A binding site made largely of aromatic and aliphatic side chains, with charged residues along its margins, poses a problem of both shape and polarity: a partner must cover the nonpolar surface closely while leaving the charges paired or solvated. Here such a site, on a DOG1 domain-containing protein from Mesangiospermae, was the target for a ranked series of variants of a helical minibinder of 70 residues. All structures and effects on binding were computed, and none was measured.

The target sequence was: MLKTALFGRKKTAATPFAEFYKNWFNTLAATLLPQLRCTLTSFAAPPTLLSIQVEAMHHHLHTYYDALDEAAAADVAACLCPDWRNALEKPFLWLADLHPYLFTNLLRSFLDDQESSDDDDVGDHSDISEREEGVQMPWPVAAAWRSPSKVLTMRVDQIECGLRLMVPALAARVRQAQEKLVRDVGAEWESKEVVKAAMEAEMEEMVGVVVDANRLRRSVLADVLSVTNVYQAALFLEAVGIFLVGFRDEKLLEEFEDCERPINSSDPSATTF

The starting binder sequence was: MSLIEEFYEKIKKELEELIEDIDEEELSDRQRFKKIIVKYFDDNGDEVKESIETYFSFGFLVALKKYPDD

The predicted pose of the binder on its target:
Amino acid sequence: MLKTALFGRKKTAATPFAEFYKNWFNTLAATLLPQLRCTLTSFAAPPTLLSIQVEAMHHHLHTYYDALDEAAAADVAACLCPDWRNALEKPFLWLADLHPYLFTNLLRSFLDDQESSDDDDVGDHSDISEREEGVQMPWPVAAAWRSPSKVLTMRVDQIECGLRLMVPALAARVRQAQEKLVRDVGAEWESKEVVKAAMEAEMEEMVGVVVDANRLRRSVLADVLSVTNVYQAALFLEAVGIFLVGFRDEKLLEEFEDCERPINSSDPSATTF
Amino acid sequence: MSLIEEFYEKIKKELEELIEDIDEEELSDRQRFKKIIVKYFDDNGDEVKESIETYFSFGFLVALKKYPDD
């Protein structure tokens, strides 16, 4: 009874969201990110092209969160432990997707990299926006984050502050939902009706939590784009895209999986965890 | 040390090994990705631990849903 109530269908079928994600990721990796990067390095590209590509990238991310909200409404458990993510991605997922602090972390990195005098004149750069050696950038792109205004810095502080308030509130909702589940099940474990109702209530609350987390993610992205100029926004979205695509680099994934499993041991204590 | 902390430390160590290979001369998307992940990990270690906790907490529910018998 409990197993049937929790699992309503046969295993191993590809989820509709897994198919959506595959196509969504291919569009990001094969089309949108390369086009944005090509324009960022083009001395001939008009600024209006960059603006169109920034909006296309933003819309693509927004569409992803809309689809994830729908998937969570249908099956939040699958979204919280998604089978469409690889082993390198999974430790970085928070409430169905990457943590929104990624966005503010990247945003702050662009601002902080300009405070050091070592970044002014020395060719020894190690910031997150650094390009392949020998690639030159048009001046508006190369200078986009230099000497950030006090207004920009203040608005970035406000975005970060808002996240620092909202993220703990969501985390507290998750803990409260888990505590309620434990109380409800633990007290009347033998009642199939109580256990089923408790599990359904947990899933229902977690749908709301995921949707609210995605609203926060969309809001942060919109805020970043509202406070930045088109060159700043393009560099920010490029960094986001590189991060998303980088989890799927085949050489990195092989290296990560090889570290995880020493193969030539049949020792049960070495392999059963 | 809890199971969550053991898994966190394992992931951290494996990522640190990946990052140490940045010593190649060429700047590339792989190097940029590694720099982004290092900064995120350095600044947000507690959030990575929370992500791992969430994965384990809801991974059990997914397993129950996906494999009802065994």

In the starting model, the binder's first helix lay against target P91, F92 and F256, while its long second helix ran from target F243 and F247, past Y101 and W94, to M199 and M203. In each trial a script made replacements in the best design so far, termed the incumbent.

The first trial replaced E with Y at position 14, and predicted affinity improved greatly over the starting design. The glutamate had rested on target F256 and C259, close to the like charge of E260. Tyrosine kept the F256 and C259 contacts, reached target L88 and E255, and hydrogen-bonded to the backbone of L252, while binder F7 settled against target P91 and F256. Relief of repulsion and broader packing probably both contributed. This variant became the incumbent.

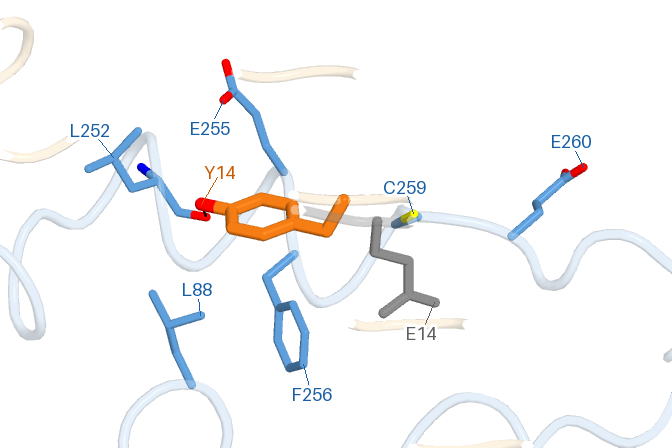
E to Y at position 14, with the old side chain in gray, the new in orange, and target residues including L88, L252, F256 and E260 in blue. These views use one predicted model apiece and draw its polar contacts as dashes; some don't hold up in repeat predictions, and the text doesn't count them.

In the second trial, F to W at position 58 and D to S at position 69 were predicted to leave binding essentially unchanged. The larger ring still touched target L80 and M206, but exchanged V174 for E202 and M203, apparently trading one patch for another. Binder position 69 lost only a glancing contact with target K192. Neither replacement was kept.

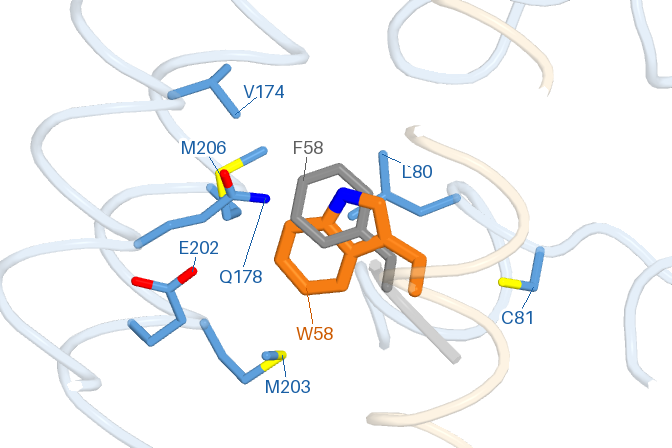
F to W at position 58, near target L80, V174, E202, M203 and M206.

The third trial combined F to Y at position 7, Y to K at position 14, F to V at position 33 and Y to F at position 40. Modelled with the target, the variant appeared to bind more weakly than the incumbent. Binder K14 formed a salt bridge with target D258 but lost the tyrosine's backbone hydrogen bond, Y7 left target P91 and F256, and V33 fell short of target F247 and L252. Reduced aromatic packing was a plausible cause, though no single replacement could be blamed, and all were discarded.

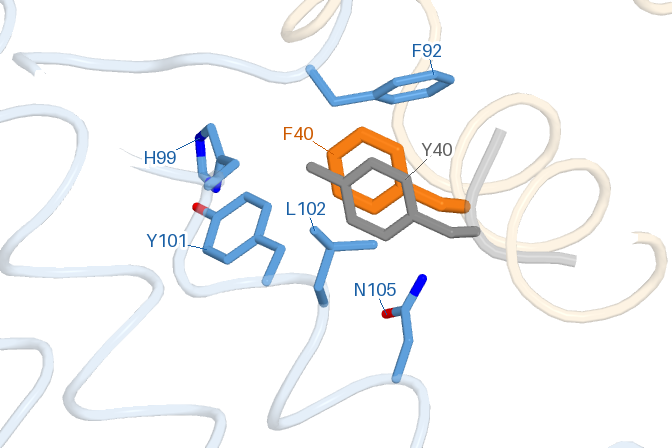
Y to F at position 40, one of this trial's replacements, among target F92, H99, Y101, L102 and N105.

The fourth trial made Y to F at position 40 alone, and binding was expected to stay about the same. The ring remained on target F92, Y101 and L102, exchanging N105 for H99. The hydroxyl thus seemed dispensable, suggesting that the preceding decline came from the other replacements. The incumbent stood.

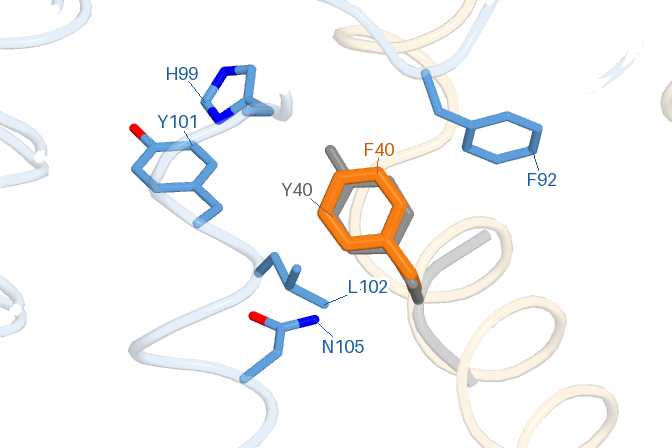
Y to F at position 40 alone, beside target F92, H99, Y101, L102 and N105.

The fifth trial introduced Y to E at position 14, I to F at position 36, G to L at position 59 and P to L at position 68. Predicted affinity rose above the incumbent's. Binder F36 added target N105 to the contacts with L106 and F243. Binder L59 rested on target C81, which glycine had only grazed, and L68 met target V195, K196 and M199, where proline had made no steady contact.

The pose also shifted, and the restored binder E14 paired with target K3, although it again lay near target E260. Since tyrosine had earlier been strongly preferred there, the added nonpolar packing or the new pose presumably outweighed its loss, but the contributions were not separated. All four replacements were carried forward.

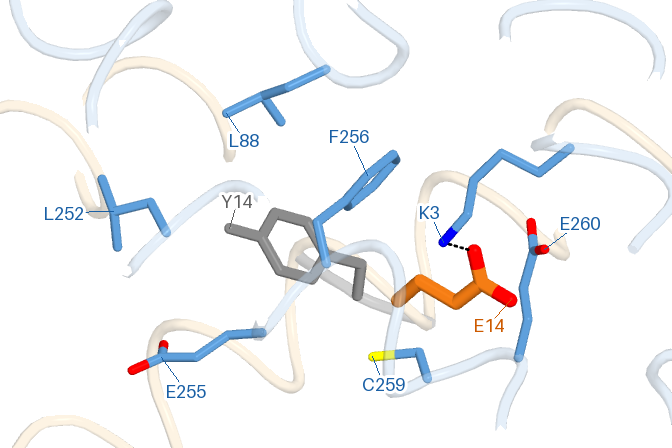
Y to E at position 14, with target K3, L88, F256, C259 and E260 among its surroundings.

In the sixth trial, F to I at position 33 and F to M at position 56 were predicted to give a poorer binder than the new incumbent. Binder F33 had lain among target L88, F243, G246, F247 and L252; isoleucine picked up I242 but missed L88 and F247. Methionine gave up the contacts of binder F56 with target L6 and F7. The loss of either ring could have mattered, and the variant was dropped.

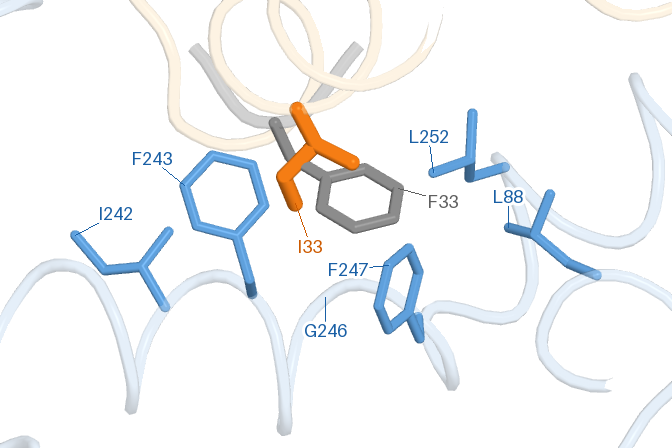
F to I at position 33, among target L88, I242, F243, G246, F247 and L252.

The variant of the seventh trial, F to Y at position 7, seemed no different as a binder when modelled. In the shifted pose, the phenylalanine had touched target L2, K3 and F7, whereas tyrosine held no steady contact. These contacts with the target's N-terminus apparently counted for little, and the incumbent was retained.

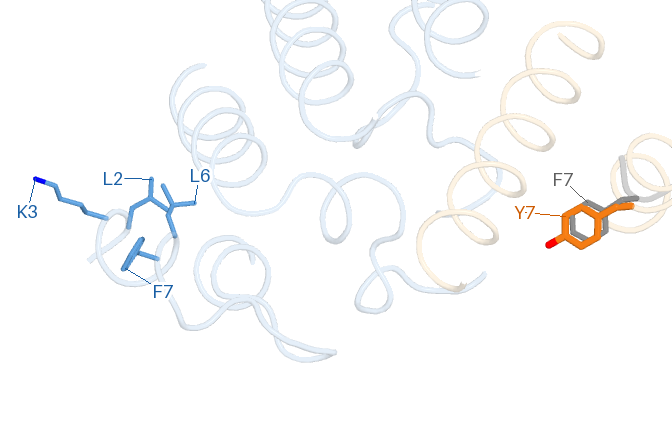
F to Y at binder position 7, near target L2, K3, L6 and F7.

The eighth trial made L to V at position 15, D to Q at position 29, R to Y at position 30 and Y to D at position 40, a set expected to weaken binding greatly. The variant could not be placed reliably on the target, so only the former contacts could be interpreted. Binder D29 and R30 had formed salt bridges with target R37 and D249, respectively, and binder L15 and Y40 had both covered target F92. Removing those ion pairs, shortening the leucine and putting a carboxylate against nonpolar surface might each have been costly. None was adopted.

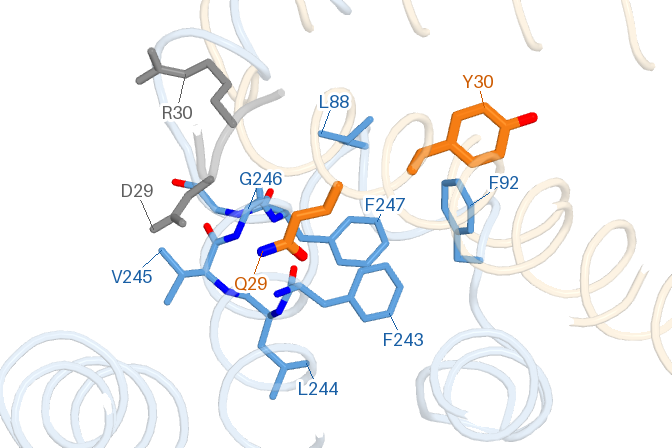
R to Y at position 30 and D to Q at position 29, laid onto the incumbent's pose, with target L88, F92 and F243 through R248.

The ninth trial repeated Y to F at position 40 in the current incumbent, and predicted affinity showed no clear departure. Both rings contacted target F92, Y101, L102 and N105, again implying that the ring mattered more than its hydroxyl. Tyrosine stayed.

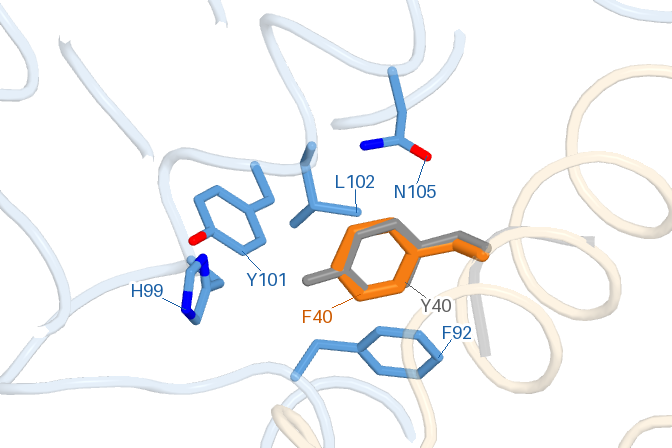
Y to F at position 40 in the shifted pose, with target F92, H99, Y101, L102 and N105.

In the tenth trial, I to W at position 11 was predicted to leave a far poorer binder. Tryptophan kept the contacts with target P91 and F256 and even added F92, but binder L15 lost target F256, E17 lost target C259, and K34 lost target L252. The bulky indole probably wedged neighbouring parts of the interface apart, so that a local gain came at a wider cost. Isoleucine was retained.

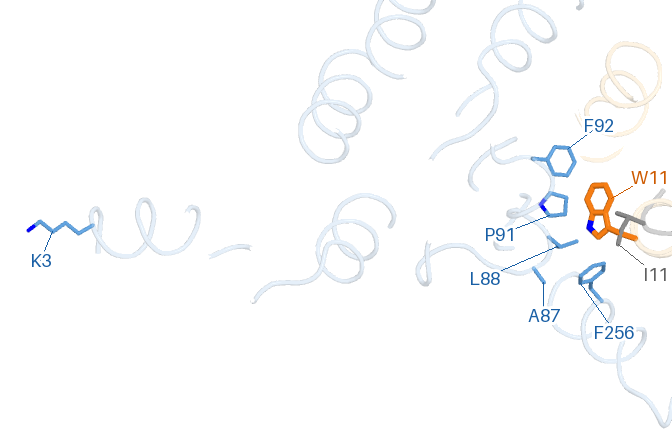
I to W at position 11, beside target L88, P91, F92 and F256.

The eleventh trial paired Q to D at position 31 with S to A at position 51, and the modelled variant appeared to bind more strongly. Neither residue at position 31 held a steady contact with the target. Serine had only brushed target L93, W94 and H99, whereas alanine packed against W94; binder L18 also gained target L252, and F36 gained target L102. Alanine favours helices and carries no hydroxyl to desolvate, which may have suited the tryptophan's surface, although an indirect effect of the aspartate was not excluded. Both replacements entered the incumbent.

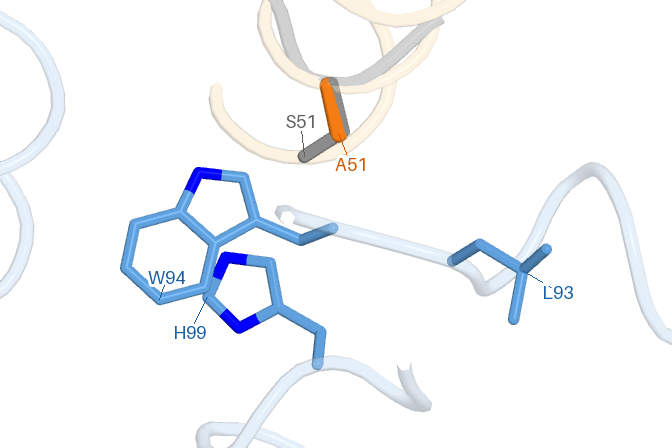
S to A at position 51, next to target L93, W94 and H99.

In the twelfth trial, F to I at position 33 with F to Q at position 36 was expected to weaken binding. Isoleucine lost target L88, F247 and L252, while glutamine kept target L106 but relinquished L102, N105 and F243. The two rings, a helical turn apart, had covered adjoining nonpolar surface that a shorter and a more polar side chain probably shielded less well. The variant was set aside.

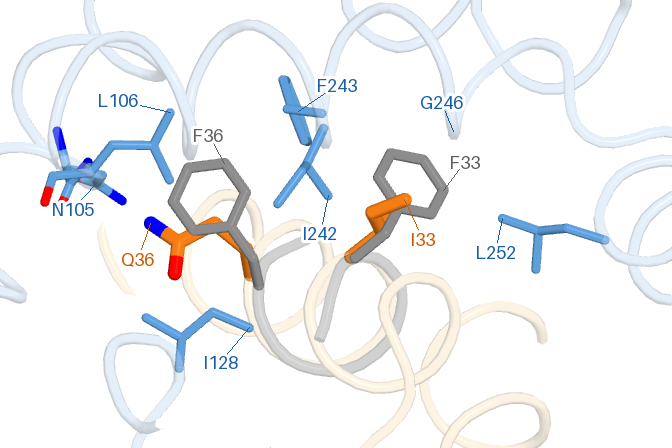
F to I at position 33 and F to Q at position 36, near target N105, L106, I242, F243 and L252.

The thirteenth trial comprised E to K at position 6, I to L at position 11, F to N at position 58 and L to A at position 68. Predicted affinity declined from the incumbent's. Binder N58 lost target L95, V174 and M206, A68 lost target K192 and M199, and L11 exchanged target F256 for K3. Position 6 stayed clear of the target. Thinner packing at the far end of the second helix was a likely but unisolated cause, and nothing was carried forward.

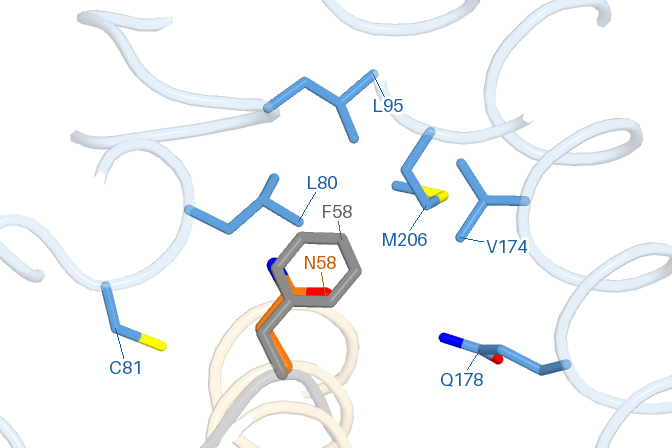
F to N at position 58, among target L80, L95, V174, Q178 and M206.

In the fourteenth trial, I to T at position 11, E to N at position 14, F to I at position 33 and Y to E at position 67 were predicted to leave binding about level. Threonine preserved the contacts with target P91 and F256, asparagine lay against target E260 without a like charge, and position 67 made no steady contact. Binder I33 touched only target I128 and G246, and the contacts did not explain why this loss was tolerated. Either other replacements compensated or binder F33 mattered less than earlier trials suggested. The incumbent remained.

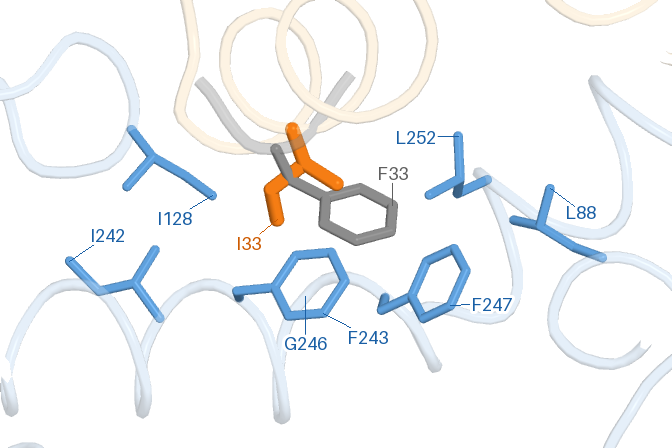
F to I at position 33, with target L88, I128, F243, G246, F247 and L252.

The variant of the fifteenth trial, Y to Q at position 55, appeared in the model to bind much as the incumbent did. Glutamine gave up the contact with target C81 and hydrogen-bonded to the backbone of K90 and L93, while binder L59 and V62 lost target C81 and A77, respectively. The polar gains seemingly balanced the lost packing, and the replacement was not kept.

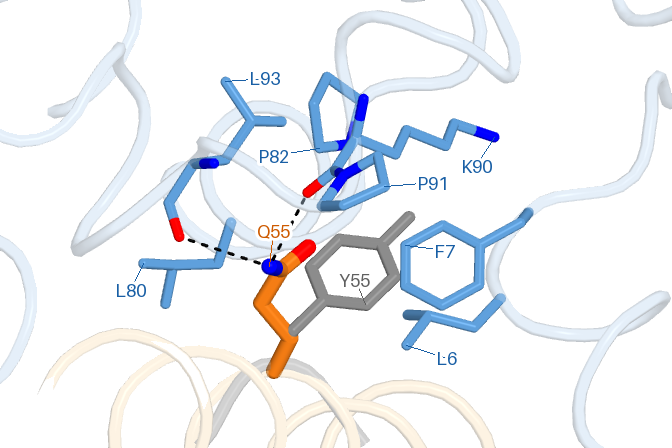
Y to Q at position 55, near target L80, P82, K90, P91 and L93.

The best design overall came from the eleventh trial. Its interface was modelled with confidence, and it was predicted to bind far better than the start. It differed by Q to D at position 31, I to F at position 36, S to A at position 51, G to L at position 59 and P to L at position 68.

Its sequence was: MSLIEEFYEKIKKELEELIEDIDEEELSDRDRFKKFIVKYFDDNGDEVKEAIETYFSFLFLVALKKYLDD

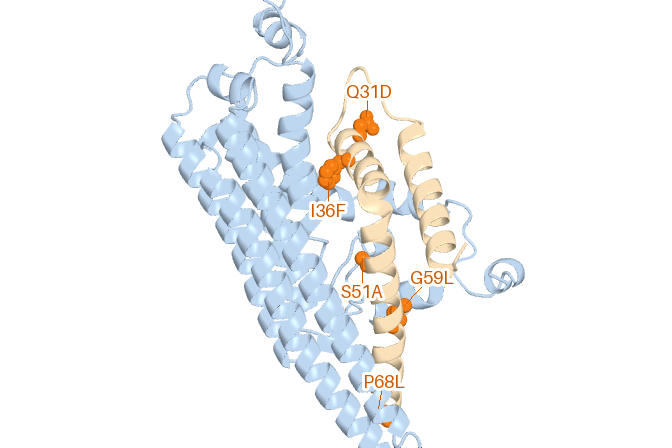
The final complex, with the target in pale blue, the binder in pale orange and the side chains that differ from the start as orange spheres.

Taken together, the predictions favoured an extended nonpolar face on the binder's second helix. This meant phenylalanines at positions 33 and 36 around target F243, although neither was tested alone and one combination tolerated isoleucine at 33, and either tyrosine or phenylalanine at 40 against target F92 and Y101. Further along, the favoured combinations had alanine at 51 against target W94, an aromatic ring at 58 near target L80 and M206, and leucines at 59 and 68 on target C81 and M199, respectively. Binder D29 and R30 supplied salt bridges at the margin, and position 55 accepted either a ring or a hydrogen-bonding amide.

On the first helix, the predictions favoured a compact side chain at position 11, such as isoleucine or threonine. Tyrosine at 14 was strongly preferred to glutamate in the starting pose, but was not retested after the shift. The clearest thing to avoid was tryptophan-sized bulk at 11. The combined trials also argued against small or polar residues at 36, 58 and 68, and against placing a charge at 40 while removing the marginal salt bridges.